Interviewer: The starting design is an antibody Fv against a bacterial OmpA-like domain-containing protein. How does it sit?

Target: MRWFSKTDLGSTFAKDCHVLLYGVFFDFNKATLKPESDSVLDKVAAMLKTDASIKAEVEGHTDNVGGDDYNLKLSDTRAASVRNWLVQHGIDAARLTSKGYGKSRPVADNGTDAGRARNRRVKLAKLSCKP

Starting design: VH: EVQLVESGGGLVKPGGSLKLSCAASGFTFNSYFMSWVRQTPEKRLEWVAMIFHLGSGKYYPDSVKGRFTISRDNAKNTLYLQMSSLRSEDTAMYYCARSTVEIPFDYWGQGTLVTVSS VL: DIQMTQSPASQSASLGESVTITCLASQTIDSMLAWYQQKPGKSPQLLIYAASKLADGVPSRFSGSGSGTKFSFKISSLQAEDFVSYYCQQDYSFPYTFGGGTKLEIK

Here is the predicted structure of the unmutated complex.
């Protein structure tokens, strides 16, 4: 299993206490996971199964397009979809929470298409860590 | 068949407290936002609380903020509203209602009456 | 807060006629407006969402239109059961707010 011990996902999560879930996809304004997401979510599930002590929050984030409250609801529903997928794939529900942050935590410039794309993200955060 | 059944209403004096319940069945409860909406004796509809489907967000208008607390128990398919410091203007029929990001309140319960009077 | 001004407060009409009810938002709500019907003694029932989309099972004589701040709700070919109350509601931003209602009465 040297592949999993050397992946950016597991080592990033261990080092930083959080990791961006690149490869989680939704249709525009939808919270239903696209099947392309299965690849990254299988890796997340495997990581969480390797260390049963991990408790984590799935965080949803948007760009700045649309209303604050709409983005809170959309991001929260997307985060919950990811959490529920993980629970359905063998992760104890008590280990996971989910929360939408809407557009409140940008990581890139919302003035550009590239920045908005980076802000539209799902993040896994370790609950026992302090940033 | 979707069902939402409220309970816990009644007569209470100003300053008192009540806890309302809403029992849900016929749908996947934790896939929905849940709200309390009240209708005053003047027939005005007022949204009073929303809770996100896994409990991560709770929202209130200023008129009830600090006095009302919405909660849910997804294992029991039940929504709650804890009301405290009740005022005469809180007199209303209280409905629970479900929603999604796209579709607003598509199902409502039959309501439970709260009367706040001396 | 977004104020929803609904007009008229009451409207008389005959069976088979058409009526239009309007809602005006105090600021843009894009198309995030819903219309509800409420029969006496019953809870509200969703008819229209996203300004113009019919909810499941709603007859096609009901329709909605508008965007931004001005919205219309129309009932074509009024049936006896349509002479009840109607409300608009914005779901654009918290706090969600309702129009004051329109009571539709048979002439």

Designer: Mainly on a helical face. From the heavy chain (HC), F33, F52, L54, Y59 and V101 cover the target between Y70 and A80, while E102 forms a salt bridge with target K30. From the light chain (LC), M32, F94 and Y96 meet target Y70, D69 and K73, respectively. Numbering is sequential along each chain. All structures and binding effects here are model predictions, and experiments might disagree.

Interviewer: What does F to T at position 94 of LC do?

Designer: The mutant is predicted to bind far worse than the start, our reference. In CDR-L3, F94 rests against target D69. Threonine probably cannot fill that space, though the complex is too uncertain to tell.

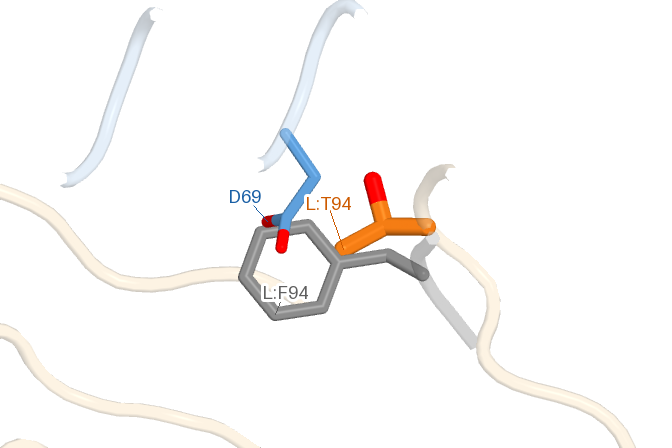
LC F to T at position 94 beside target D69, with the old side chain gray, the new one orange and the target blue. Only one of the repeated predictions is pictured each time, with dashes for its possible hydrogen bonds; some don't hold up in repeat predictions, and the text doesn't count them.

Interviewer: And F to T at position 33 of HC?

Designer: It ranks far lower. This CDR-H1 ring lies against target K73, whose long hydrocarbon stem suits an aromatic neighbor. Threonine offers less surface, and no reliable binding arrangement emerges.

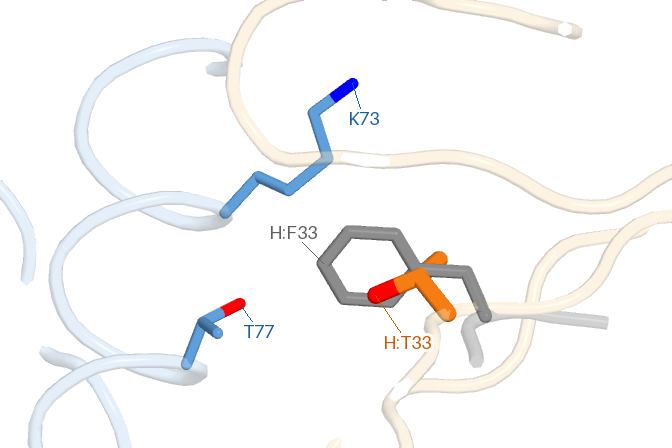
HC F to T at position 33, with target K73 and T77.

Interviewer: What about F to D at position 33 of HC?

Designer: That is also expected to hurt badly. Aspartate could in principle pair with target K73, but the placement is again unresolved. Both results suggest the ring's bulk matters here.

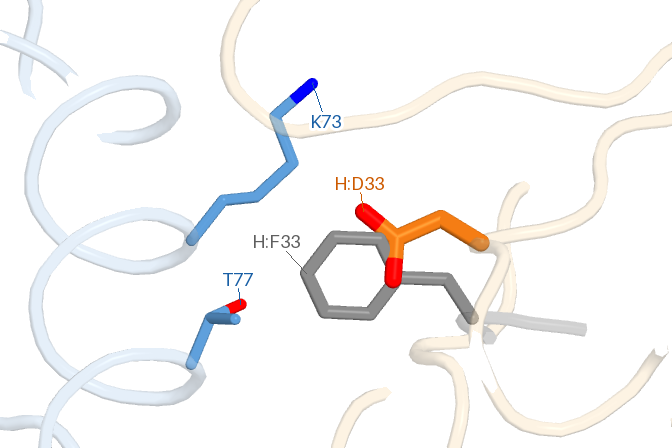
HC F to D at position 33, with target K73 and T77.

Interviewer: How does Y to F at position 96 of LC fare?

Designer: It is predicted to weaken binding. Y96, in CDR-L3, hydrogen-bonds to target K73. Phenylalanine lacks the hydroxyl, a likely explanation, although the mutant has no dependable structure.

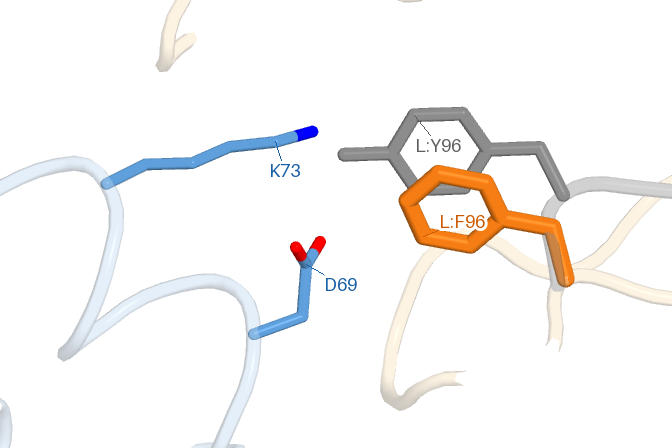
LC Y to F at position 96, with target D69 and K73.

Interviewer: And F to Y at position 52 of HC?

Designer: This mutant ranks far lower. F52, in CDR-H2, nestles against target L72, K73 and D76. An added hydroxyl may crowd that spot, but the docking is too uncertain to show it.

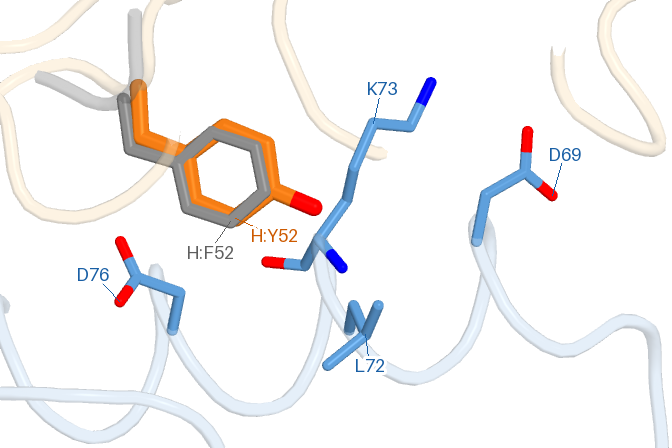
HC F to Y at position 52, with target D69, L72, K73 and D76.

Interviewer: What happens with S to Q at position 56 of HC?

Designer: Binding is predicted to weaken sharply. This CDR-H2 serine hydrogen-bonds to target D76. Glutamine may be too long to fit, though no trustworthy complex confirms that.

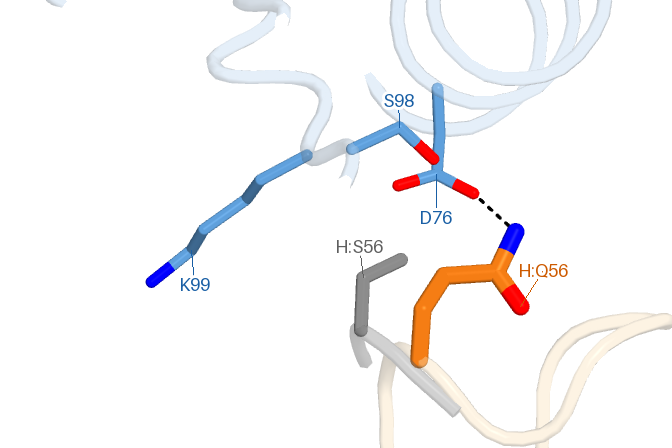
HC S to Q at position 56, with target D76, S98 and K99.

Interviewer: Suppose we combine HC L to F at position 54, HC G to S at position 57 and LC I to V at position 29?

Designer: The mutant is predicted to bind far better and becomes the reference. In CDR-H2, L54 meets target A80, while the broader F54 also reaches R83, whose flat guanidinium suits a ring. HC S57 grazes target K99, where glycine had no lasting contact. LC position 29 stays off the target.

Elsewhere, HC N30 gains a hydrogen bond to target N84, and the HC H53 backbone gains one to D76. HC S56 loses its bond to D76, and HC Y59 eases off target L72. No single swap can take the credit.

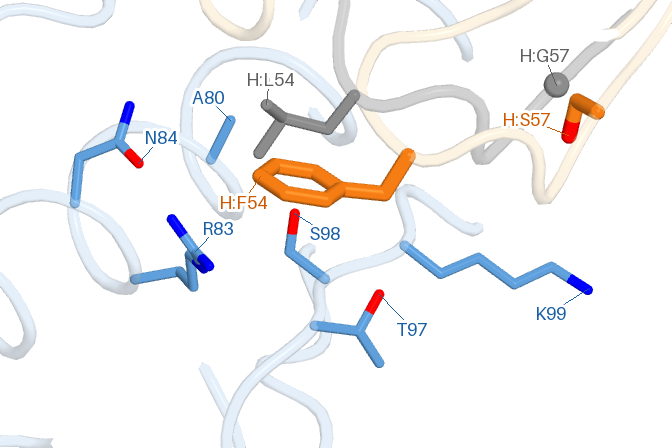
HC L to F at position 54 and G to S at position 57, with target A80, R83, N84, T97, S98 and K99.

Interviewer: From there, what about S to Y at position 56 of HC?

Designer: It ranks far lower. S56 now sits against target K99, and tyrosine reaches T97 as well. The contacts don't explain the drop, but together with the glutamine result it suggests this position needs something small.

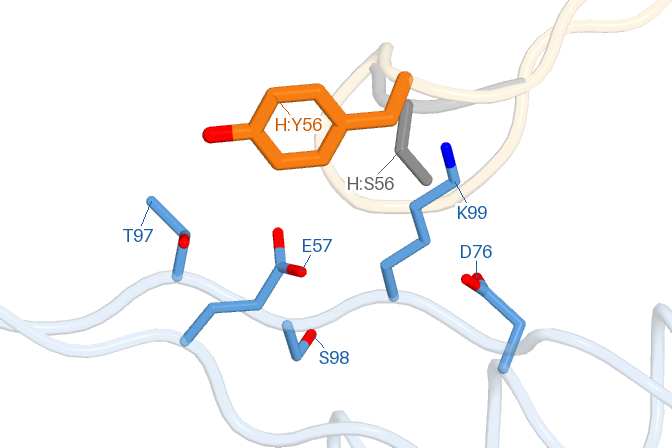
HC S to Y at position 56, with target E57, D76, T97, S98 and K99.

Interviewer: And F to Y at position 54 of HC?

Designer: That is expected to hurt considerably. The ring keeps target A80 and R83 and adds a hydrogen bond to N84, while HC V101 gains T77. But the bonds from HC N30 to N84 and from the HC H53 backbone to D76 disappear. The hydroxyl may displace a better arrangement.

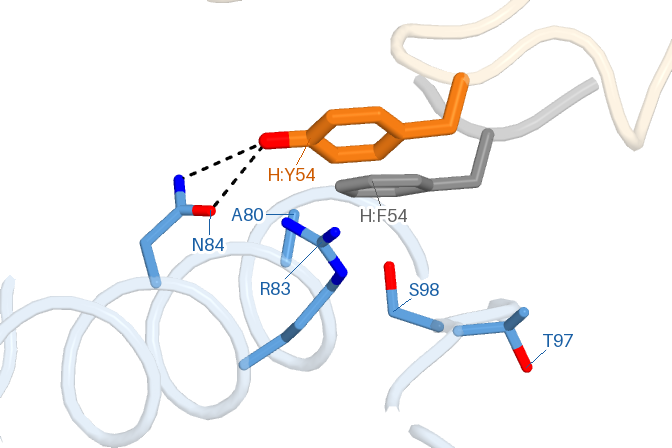
HC F to Y at position 54, with target A80, R83, N84, T97 and S98.

Interviewer: What does S to Q at position 31 of HC do?

Designer: It is predicted to strengthen binding, so it joins the reference. Either residue at this CDR-H1 position only brushes target N84, leaving the gain unexplained.

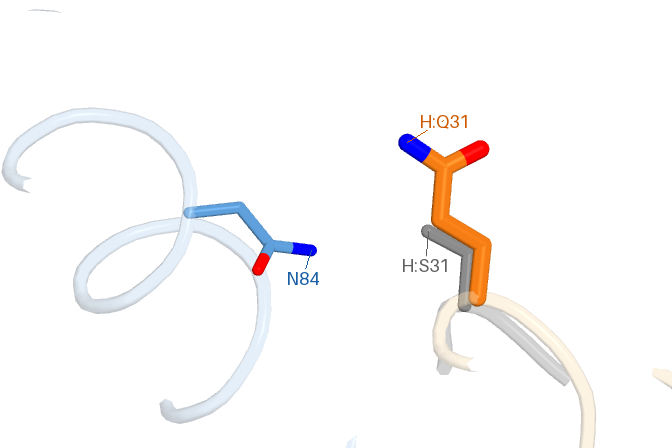
HC S to Q at position 31, with target N84.

Interviewer: And V to I at position 29 of LC?

Designer: The ranking is essentially unchanged, and valine stays. Neither side chain in CDR-L1 holds a target contact, suggesting the earlier combined gain comes from the HC swaps.

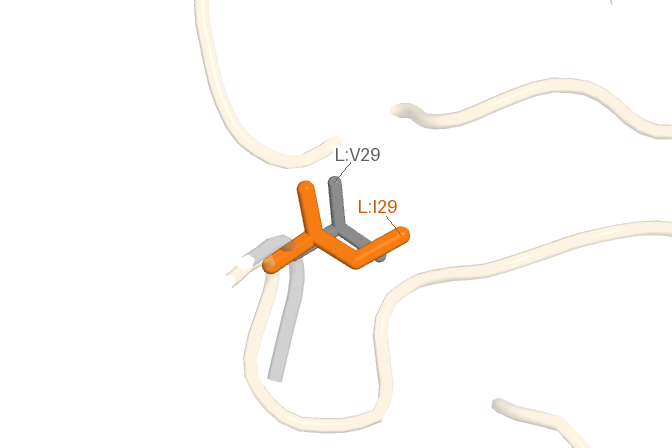
LC V to I at position 29, with no target residue near enough to draw.

Interviewer: How about Y to T at position 59 of HC?

Designer: It ranks higher and becomes the reference. Y59, in CDR-H2, only skims target L72 by now, and threonine makes no lasting contact. The ring seems dispensable, but the contacts don't show why losing it is expected to help.

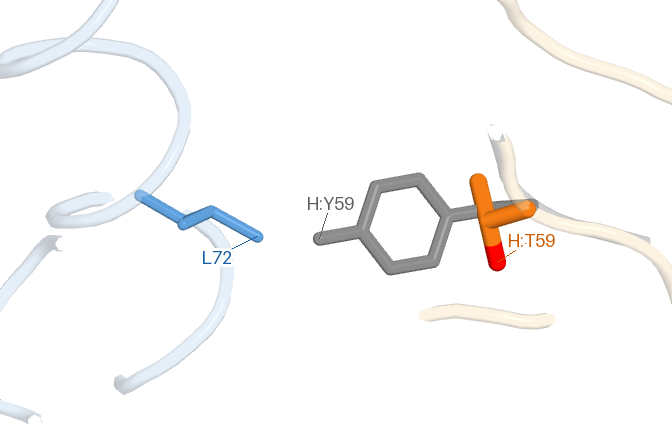
HC Y to T at position 59, with target L72.

Interviewer: What about HC H to P at position 53, HC S to R at position 57 and LC Y to L at position 92 together?

Designer: The mutant is predicted to bind worse. H53 lies along target D76, T77 and A80, hydrogen-bonding to T77 and, through its backbone, D76. Proline cannot donate hydrogen bonds and merely grazes D76. R57 reaches target L72 and bonds to the G100 backbone, but brings positive charge near K99. LC L92, like the tyrosine, makes only glancing contact.

HC V101 gains target L74, while HC N30 loses N84 and HC F54 loses R83. Lost bonds and repulsion are plausible causes, but the swaps can't be separated.

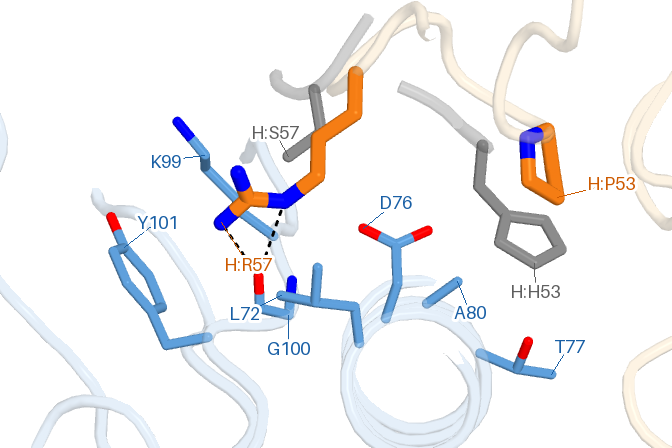
HC H to P at position 53 and S to R at position 57, with target L72, D76, T77, A80, K99, G100 and Y101.

Interviewer: And HC F to H at position 54, HC V to I at position 101 and LC D to E at position 91?

Designer: That combination ranks far lower. The more polar H54 leaves target A80 and R83 to hydrogen-bond with D76. In CDR-H3, I101 keeps target Y70 and K73 and adds L74. LC E91 loses the aspartate's faint touch on K73.

HC M50 and LC Y92 pick up target K73 and G67, but HC N30 loses N84 and HC H53 loses D76. Disruption around CDR-H2 may outweigh the additions, though no swap is isolated.

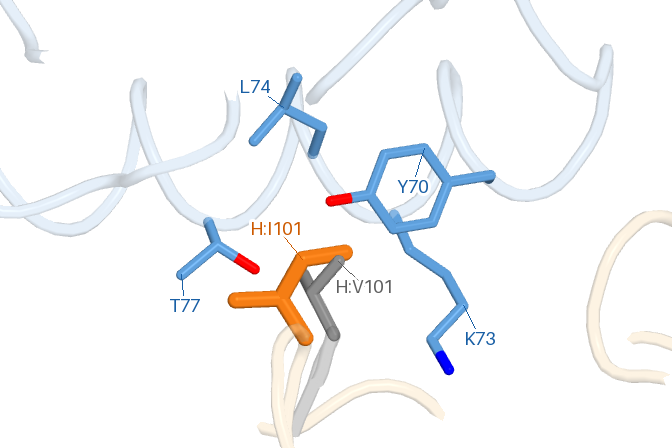
HC V to I at position 101, with target Y70, K73, L74 and T77.

Interviewer: Which design comes out best overall?

Designer: The reference with HC Q31, F54, S57 and T59, plus LC V29. It ranks far above the start, with a confidently predicted interface.

Final design: VH: EVQLVESGGGLVKPGGSLKLSCAASGFTFNQYFMSWVRQTPEKRLEWVAMIFHFGSSKTYPDSVKGRFTISRDNAKNTLYLQMSSLRSEDTAMYYCARSTVEIPFDYWGQGTLVTVSS VL: DIQMTQSPASQSASLGESVTITCLASQTVDSMLAWYQQKPGKSPQLLIYAASKLADGVPSRFSGSGSGTKFSFKISSLQAEDFVSYYCQQDYSFPYTFGGGTKLEIK

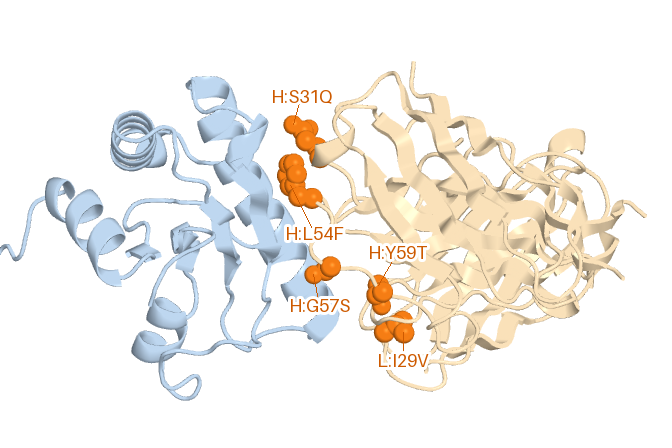
The final complex, with the target pale blue, the binder pale orange and side chains that differ from the start as orange spheres.

Interviewer: So what does this target want from a binder?

Designer: The predictions favor aromatics around target D69 to D76: phenylalanine at HC 33, HC 52 and LC 94, and LC Y96 with its hydroxyl bonding to K73. They favor HC F54 over target A80 and R83, with HC N30 and H53 keeping their hydrogen bonds to N84, D76 and T77. HC V101 against target Y70 and HC E102 paired with K30 persist, though neither is changed alone.

Glutamine is favored at HC 31, threonine at HC 59 and a small serine at HC 56. The predictions argue against small replacements at HC 33 or LC 94, added hydroxyls at HC 52 or 54, bulk at HC 56 and, more tentatively, proline at HC 53 or positive charge beside target K99.